Supplementary note: sequential mutation of an antibody Fv against a bacterial EthD domain-containing protein

The target was an EthD domain-containing protein from Bacteria, and the sequence used may be one domain of it. The binder was an antibody Fv, a heavy and a light variable domain. All structures and outcomes here were computed, not measured: each reported effect rests on how a structure prediction model scored the interface. Whether any of these designs binds in reality is unknown.

Target sequence: MITFTFVRKREGWSDEDFFRRWAEHTRDFDLVDHPYITKNRLLLIQGDTPYVGIAENHWPDAESLAATAAFYRETERGRAHWADLEQFMDIEGSPTVVAAREADVGPDGIVERLLLPTPPAAGSRDDGGA

The site combined a helical surface (T68, A69, Y72, R73, R79, W82, A83, E86, Q87) with loop residues R10, E11, I91, E92, S94 and P95 and the strand residue T96. It therefore offered an exposed tryptophan, several arginines and several acids. Binder residues are labelled heavy or light below, and unlabelled residues belong to the target. Numbering is sequential along each chain, not an antibody scheme.

Starting design: VH: EVQLVESGGGLVQPKGSLKLSCAASGFTFSKRWMNWVRQAPGKGLEWVARILNSDHFHVTYYADSVKDRFTISRDDSQSMLYLQMNNLKTEDTAMYYCVRHNGDYWGQGTSVTVSS VL: DIQMTQSPASLSASVGETVTITCRASGNIHNMLAWFQQKQGKSPQLLVYNANILADGVPSRFSGSGSGTQYSLKINSLQPEDFGSYYCQHDTSMQSTFGGGTKLEIK

Co-folded model of the target and the binder:
Amino acid sequence: MITFTFVRKREGWSDEDFFRRWAEHTRDFDLVDHPYITKNRLLLIQGDTPYVGIAENHWPDAESLAATAAFYRETERGRAHWADLEQFMDIEGSPTVVAAREADVGPDGIVERLLLPTPPAAGSRDDGGA
Amino acid sequence: EVQLVESGGGLVQPKGSLKLSCAASGFTFSKRWMNWVRQAPGKGLEWVARILNSDHFHVTYYADSVKDRFTISRDDSQSMLYLQMNNLKTEDTAMYYCVRHNGDYWGQGTSVTVSS
Amino acid sequence: DIQMTQSPASLSASVGETVTITCRASGNIHNMLAWFQQKQGKSPQLLVYNANILADGVPSRFSGSGSGTQYSLKINSLQPEDFGSYYCQHDTSMQSTFGGGTKLEIK
């Protein structure tokens, strides 16, 4: 499973200082607290966009990703992880998307891979807590 | 134009229940964190509850004073925010505001009176 | 949990004066602080966010400052429409706490 987070920085950070702080957070929190992440890449981006960067993360399954909500809410370490993140990131304004399909495209062919199962019917996911 | 319109307030007896609603319009509701904030008559503001957006799995947070009695929820397809209030107490008497994070838009409020 | 101590609880001032309202946090809140104005019988309105950034449409006579545990709202050259109640708020993703409020009354 592959996620992309489109990252907005909090006001008052230069892009260079933000990227360094973000990389330190990834090293000290994300890679420590989410050992199931098999690949991490941080991209500082340019262009006419509100986003300063993109985080790419590879997860073993949807359960590992979904468990992060309970970790942040219910554990002392998870609360500290989230509190560190919000010092430099605009969390509300930084959406995460999940890649549904990928393709390798070359002059000799196209290889597609489905990355997600079929999503559940609308409204089957309840906000019962996590 | 952003609008938040609360409804469902009223008079209720102690230990009763009430459900508040907030109709949101003028923005992409599913991307925004939402709050309930209350104000007792003649008193200050008190944060009640928050629900995060769909990207953060609609995770909820509560003030200690309402934890286990109140439930915040949302319906992103209808742009609705809710507050289910159970086991109501006289100290829950307040104006209840629907508030978009980070407080840039407030509804007009809906009044809740808990009285025996 | 972070506690917010707002002072003064009430303040009397004349039109044209400059006033300062303060909030103290029990721990470092990293500029995650907002200021609100509430006029009698109305919903609160955002004045300042991130400690020092004015919300859209807020007059420049309002300013926020501070860092760490100490924050202030300054109102220069008070106008008749500035009288009412003021609240600070520490606002994180997981918790939110308002200060006790300051009633600003005309002298």

In the starting model, heavy R32 formed a salt bridge with E92, and heavy W33 lay against I91 and E92. Heavy H56 covered W82 and I91, while light M94 covered Y72, R79 and W82. Light H30, Y49 and N50 supplied polar contacts to R10, E11 and Q87. This design was the first incumbent.

The first variant carried heavy K31H, heavy D55N and light T92P; its predicted affinity increased relative to the incumbent. Heavy D55, in CDR-H2, had only grazed P95. N55 packed against P95 and T96, and its side chain hydrogen-bonded to the backbone of T96. Heavy position 31 touched E92 only lightly before and after, and light P92 lost most of the contact T92 had made with E86. The new contacts at heavy 55 may explain the gain, although the mutations were not separated. This variant became the incumbent.

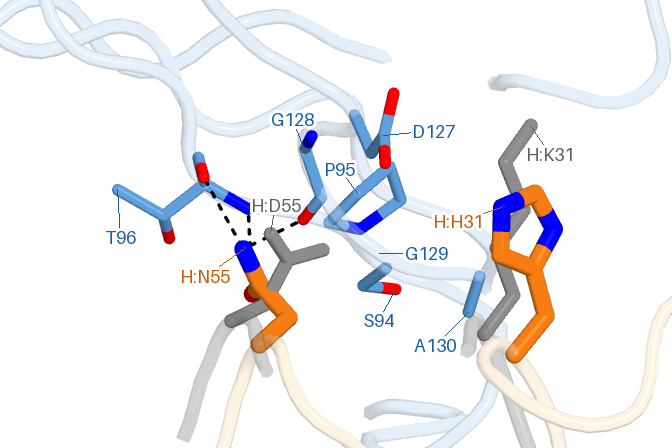
Close-up of heavy D55N and K31H near target residues S94, P95 and T96, with the old side chains in gray, the new ones in orange and the target's residues in blue. Throughout, dashed lines are the polar contacts of just the one model drawn; the text follows the consensus of the predictions, so the two can differ.

The next variant combined heavy R32I with heavy V59N. In summary, it was a predicted setback. R32, in CDR-H1, had packed on E92 and formed a salt bridge with it; I32 kept only slight contact. In CDR-H2, N59 gained a hydrogen bond to R73, which V59 had merely brushed, and heavy H101 gained one to E92. A likely reason for the loss is that uncharged isoleucine could not replace the salt bridge. The incumbent stayed.

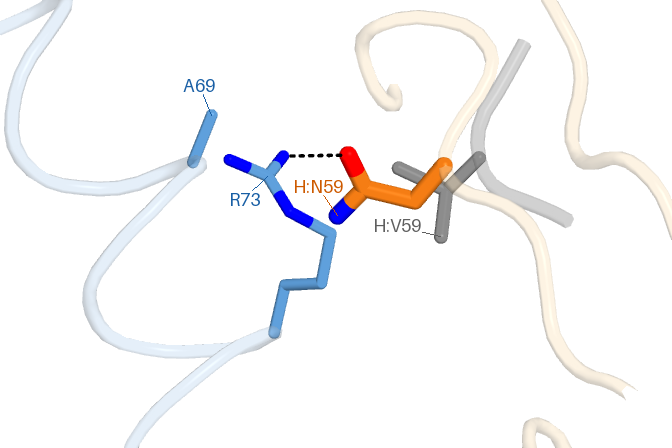
Close-up of heavy V59N beside target residues A69 and R73.

Heavy N55Y, heavy V59I and light Y49W were then tried together, and the interface was predicted to be about as stable as before. Y55 still packed on P95 and T96 but lost the side-chain hydrogen bond to the T96 backbone. I59 gained packing on Y72 and R73. Light W49, a framework residue, lost the hydrogen bond Y49 had made to E11. Gains and losses may have offset one another, but the contacts do not settle it. The incumbent was kept.

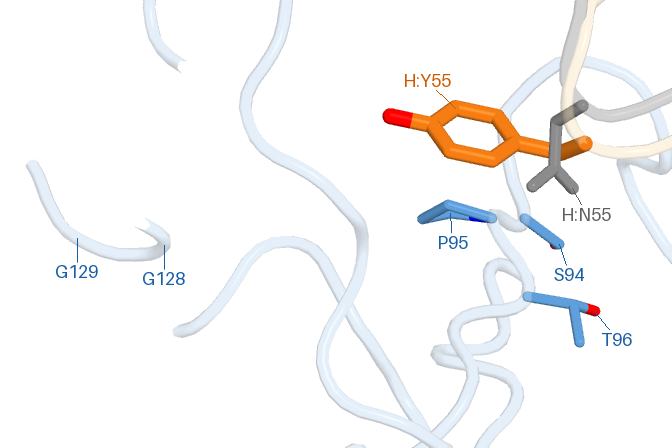
Close-up of heavy N55Y near target residues S94, P95 and T96.

A variant with heavy R32S, heavy N55T and light I53A followed, and its predicted affinity decreased relative to the incumbent. S32 lost the salt bridge and nearly all contact with E92. T55 kept its packing on P95 and T96 but not the hydrogen bond, and light A53, in CDR-L2, hardly reached E11, where I53 had packed. Heavy W33 and L52 gained contact with W82, evidently without compensating in the model. The shorter, uncharged serine is one plausible cause among three mutations. The incumbent was unchanged.

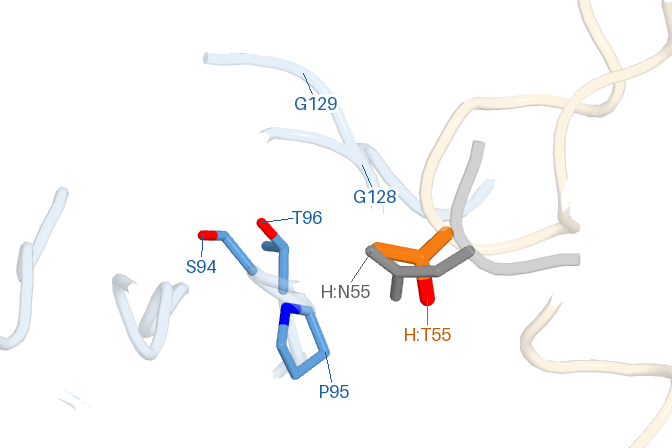
Close-up of heavy N55T near target residues S94, P95 and T96.

Next came heavy N55D, heavy H56N and light M94E. In summary, the variant was a large predicted setback. The model gave no reliable placement of the complex, so the new contacts cannot be read. At stake were the contacts of N55 with P95 and T96, of H56 with W82 and I91, and of M94, in CDR-L3, with R79 and W82. The mutations introduced two acids, but their separate effects were unresolved. The incumbent stayed.

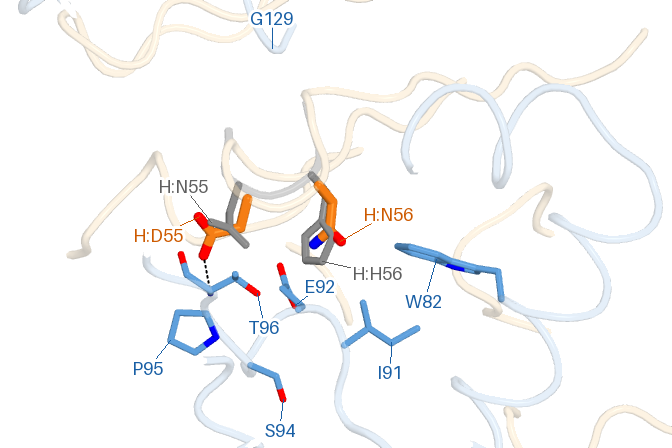
Close-up of heavy N55D and H56N near target residues W82, I91, P95 and T96.

The following variant paired heavy H56N with light M94Q, and its interface was predicted to be more stable. N56 kept its packing on W82 but gave up I91, while heavy L52 and V59 gained contact with W82. Light Q94 gave up W82 but stayed against R79, and its side chain hydrogen-bonded to the R79 backbone. That polar contact, unavailable to methionine, may have helped, even though light H30, N31 and S93 each lost a hydrogen bond. H56N was thus tolerated here, which shifts suspicion for the preceding collapse towards D55, E94 or both. This variant became the incumbent.

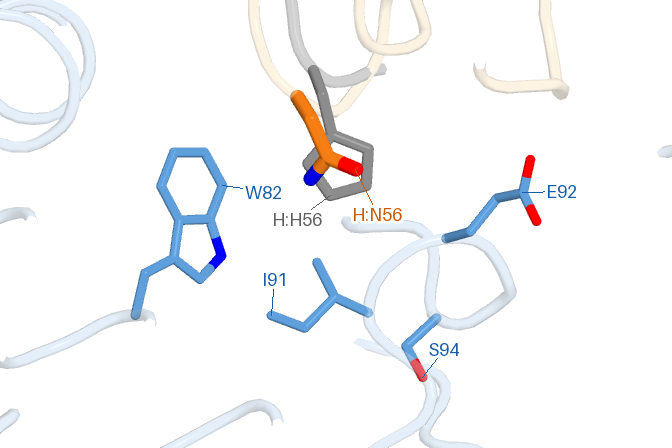
Close-up of heavy H56N near target residues W82, I91 and E92.

Heavy T28R, heavy N55I and light H30A were introduced together, and predicted affinity fell steeply relative to the incumbent. No dependable pose was obtained. Heavy T28 had made no steady target contact, whereas N55 held P95 and T96, and light H30, in CDR-L1, packed on Q87 and hydrogen-bonded through its backbone to R10. Isoleucine cannot make the side-chain hydrogen bond of N55, which may have contributed. The incumbent was retained.

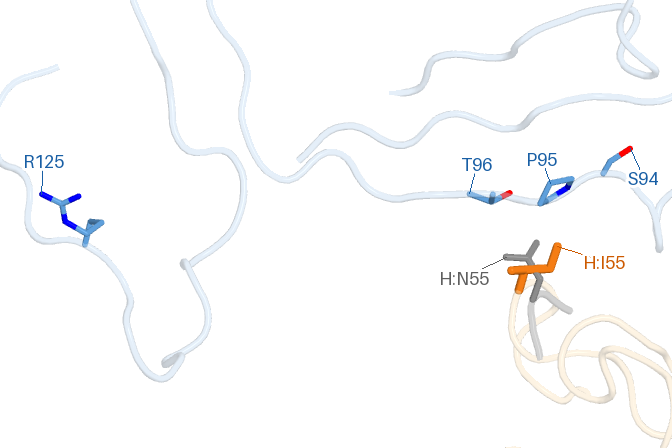
Close-up of heavy N55I near target residues S94, P95 and T96.

Heavy H31S, heavy N55D and light Q94E formed the next variant. In summary, it was a large predicted setback. Again the model could not place the complex with confidence. H31 had made only slight contact with E92, so N55 and Q94 had more to lose: each had a side-chain hydrogen bond to the target backbone, at T96 and R79 respectively. Both became acids, and the two effects were not separated. The incumbent stayed.

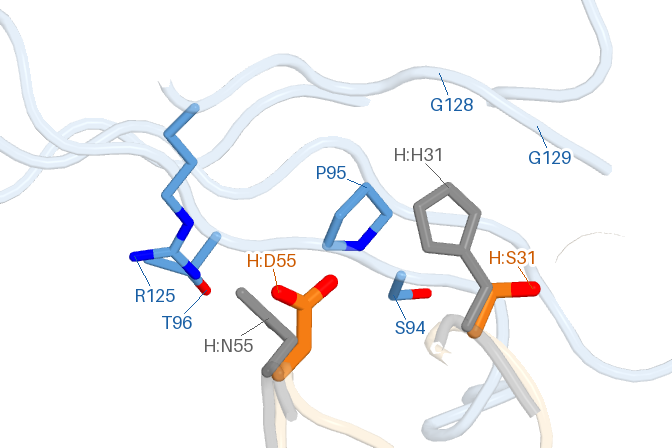
Close-up of heavy N55D and H31S near target residues S94, P95 and T96, with the variant laid onto the earlier design's pose.

With heavy N53Y and heavy H101Y, the interface was predicted to be far less stable. N53, in CDR-H2, had only skimmed E92, while H101, in CDR-H3, had packed on it. Both gave way to larger aromatic tyrosines, and no trustworthy pose emerged. Crowding around E92 is possible, but the contacts cannot confirm it. The incumbent remained.

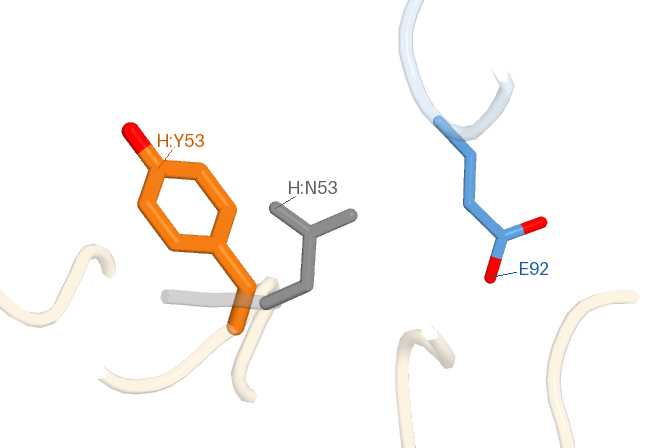
Close-up of heavy N53Y near target residue E92, with the variant laid onto the earlier design's pose.

A variant with heavy H31L, heavy R32H and heavy N56F came next, and its predicted affinity decreased sharply relative to the incumbent. H31 had contributed little, but R32 held E92 by packing and a salt bridge, and N56 lay on W82. The resulting pose was too uncertain to interpret. Histidine is shorter than arginine and less reliably charged, so a weakened hold on E92 is a reasonable inference, though not an isolated one. The incumbent stayed.

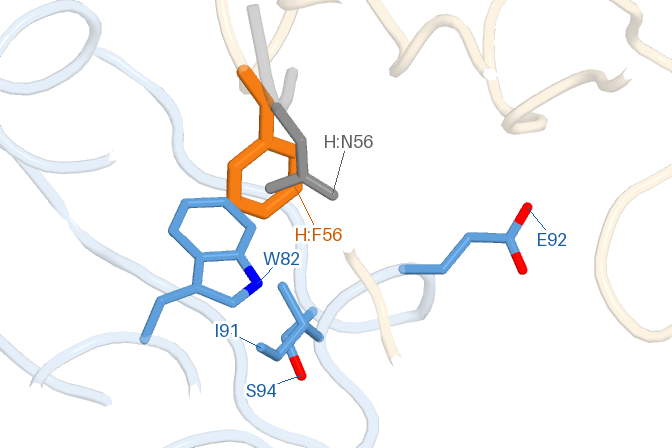
Close-up of heavy N56F near target residues W82, I91 and E92.

Heavy T28Y, heavy N56V and light P92Y were tested together. In summary, the variant was a large predicted setback. T28 had no steady contact to lose and light P92 had only a slight one with E86; N56, by contrast, packed on W82. The model offered no reliable arrangement, so the contacts do not explain the result or assign it to any one mutation. The incumbent was unchanged.

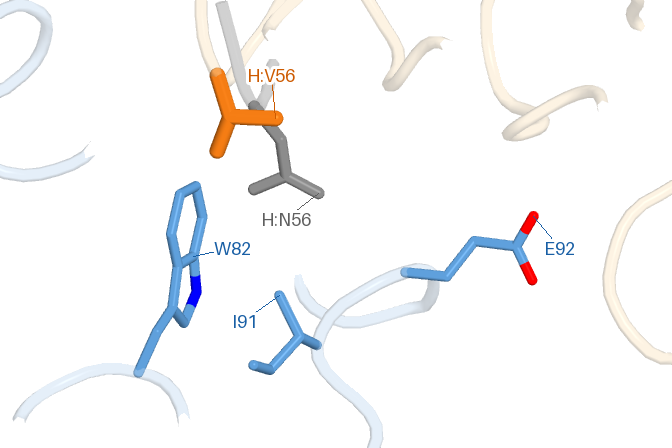
Close-up of heavy N56V near target residues W82, I91 and E92, with the variant laid onto the earlier design's pose.

With heavy F57P, light N50W and light S93F, the interface was predicted to be much less stable. Heavy F57 had packed on A69 and Y72, light N50 had lightly met R10 and E11, and light S93 had hydrogen-bonded to E86 through both side chain and backbone. The pose was again unreliable. Phenylalanine lacks the hydroxyl of S93, so loss of that side-chain bond is one possible factor among three. The incumbent was kept.

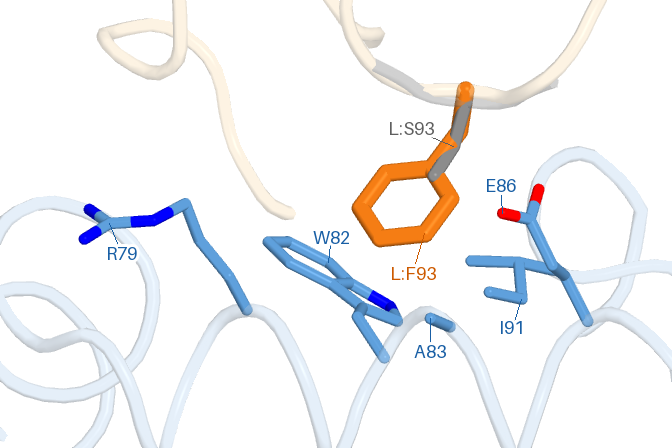
Close-up of light S93F near target residues R79, W82, A83 and E86, with the variant laid onto the earlier design's pose.

Heavy L52P, heavy F57M and light Y49N followed, and predicted affinity dropped far below the incumbent's. Here the binder shifted on the target. P52 lost the packing of L52 on W82, and M57 moved from A69 and Y72 to L65 and T96. Heavy N55 lost its contacts with T96, and N56 lost W82. Light 49 had no steady contact before or after, which makes the heavy-chain changes the likelier source. The incumbent stayed.

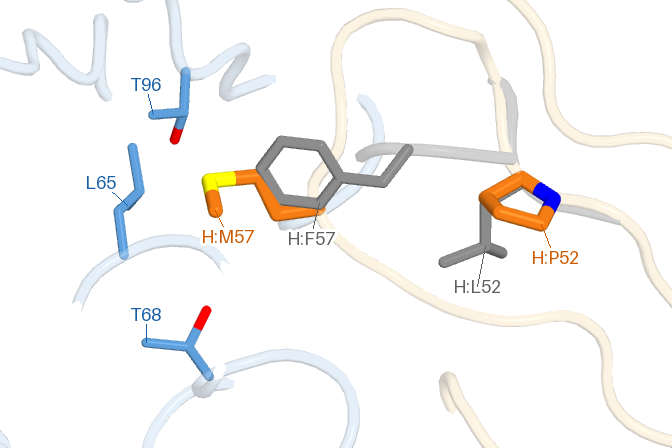
Close-up of heavy F57M and L52P near target residues L65, T68 and T96, with the old binder laid onto the new pose.

The next variant carried heavy H58Y, light M32L and light N52A. In summary, it was a predicted improvement. Light L32, in CDR-L1, kept the packing of M32 on E86 and added R10. Light N31 gained a backbone hydrogen bond to R10, and light N50 gained one from its side chain. Heavy 58 and light 52 had no steady target contact before or after. The fuller engagement of R10 may account for the gain, though M32L was not tested alone. This variant became the incumbent.

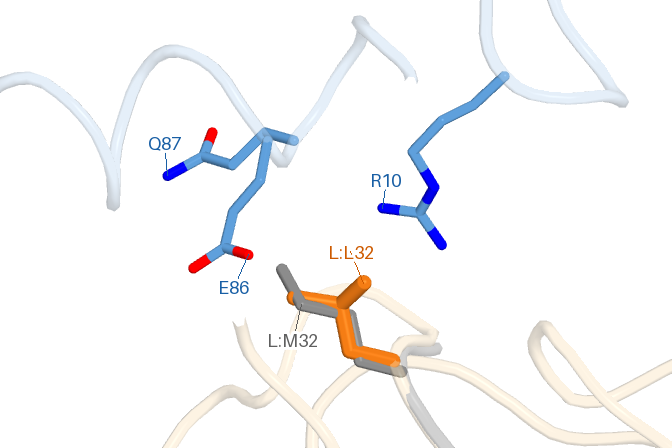
Close-up of light M32L near target residues R10, E86 and Q87.

Heavy N55D, light L32M and light Q94E were then combined, and the interface was predicted to be far less stable. This time the contacts could be read. D55 kept its hydrogen bond to the T96 backbone but lost its packing on P95 and T96. Light E94 barely met R79 and lost the hydrogen bond to its backbone, and M32 gave up R10. Because earlier incumbents had carried M32, the acids are the likelier cause, though not separately proven. The incumbent stayed.

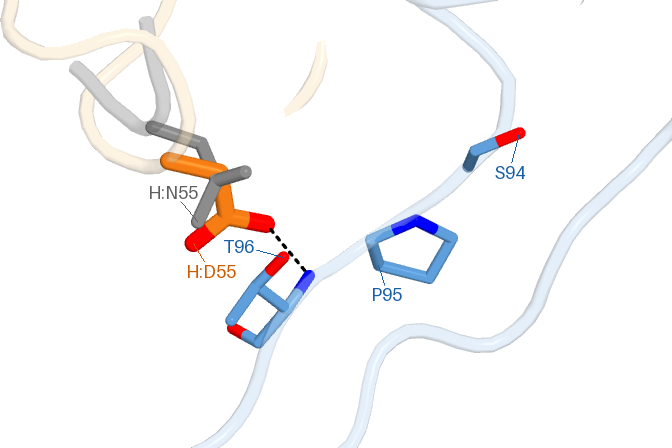
Close-up of heavy N55D near target residues S94, P95 and T96.

A variant with heavy R32K, heavy H101M and light P92V had a predicted affinity far below the incumbent's. R32 and H101 had both packed on E92, and R32 had also bridged it; light P92 had only brushed E86. No dependable pose was found. Lysine keeps the positive charge, so charge alone may not be enough at heavy 32, but H101M could equally have contributed. The incumbent was retained.

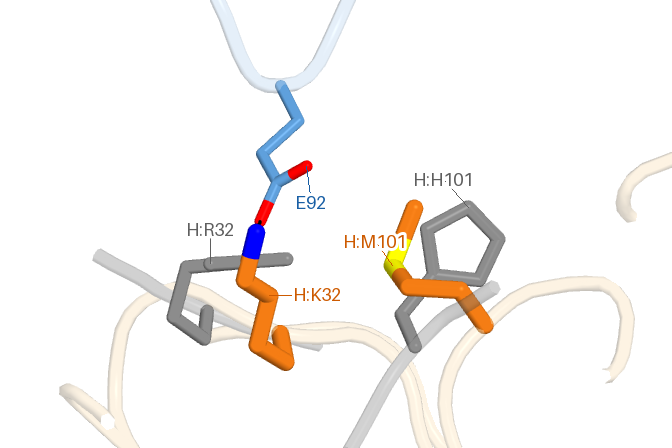
Close-up of heavy R32K and H101M near target residue E92.

The best design overall was therefore the variant that introduced heavy H58Y, light M32L and light N52A on top of the earlier accepted mutations. Its predicted affinity was far higher than that of the starting design.

Final design: VH: EVQLVESGGGLVQPKGSLKLSCAASGFTFSHRWMNWVRQAPGKGLEWVARILNSNNFYVTYYADSVKDRFTISRDDSQSMLYLQMNNLKTEDTAMYYCVRHNGDYWGQGTSVTVSS VL: DIQMTQSPASLSASVGETVTITCRASGNIHNLLAWFQQKQGKSPQLLVYNAAILADGVPSRFSGSGSGTQYSLKINSLQPEDFGSYYCQHDPSQQSTFGGGTKLEIK

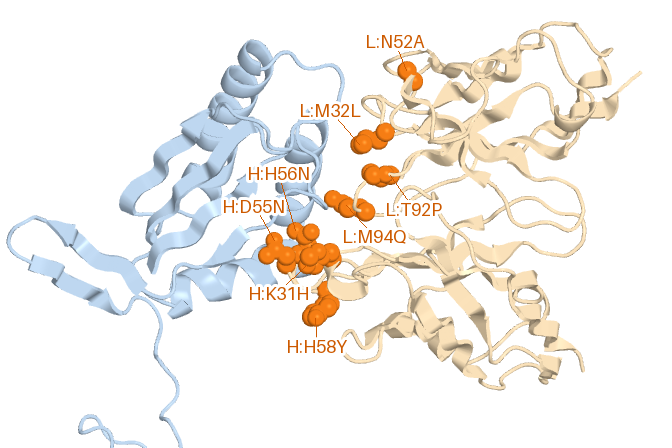
The whole final complex, with the target in pale blue, the binder in pale orange and the side chains that differ from the start shown as orange spheres.

Taken together, the predictions favored a binder that met each part of this site with a matching side chain. At E92 they favored arginine at heavy 32, supported by heavy W33 and H101; isoleucine, serine, histidine and lysine at 32 all appeared in losing variants, though always with other mutations. At P95 and T96 they favored a neutral side chain at heavy 55 that could both pack and hydrogen-bond. Asparagine served best, tyrosine was tolerated in one combination, and aspartate was present in three steep losses, each time alongside an acid at light 94.

Around W82, the final model relied on heavy L52, N56, F57 and V59. Proline at 52 and proline or methionine at 57 accompanied large losses, as did phenylalanine or valine at 56. On the light chain, the predictions favored glutamine at 94, bonded to the R79 backbone, over glutamate; small, polar serine at 93 facing E86; and leucine at 32 against R10 and E86, with H30, N31 and N50 adding polar contacts to R10. What to avoid, on this evidence, is acid at heavy 55 and light 94, loss of arginine at heavy 32, and disruption of the CDR-H2 surface over W82. Because most mutations were tested in groups, these remain computed preferences, not proven rules.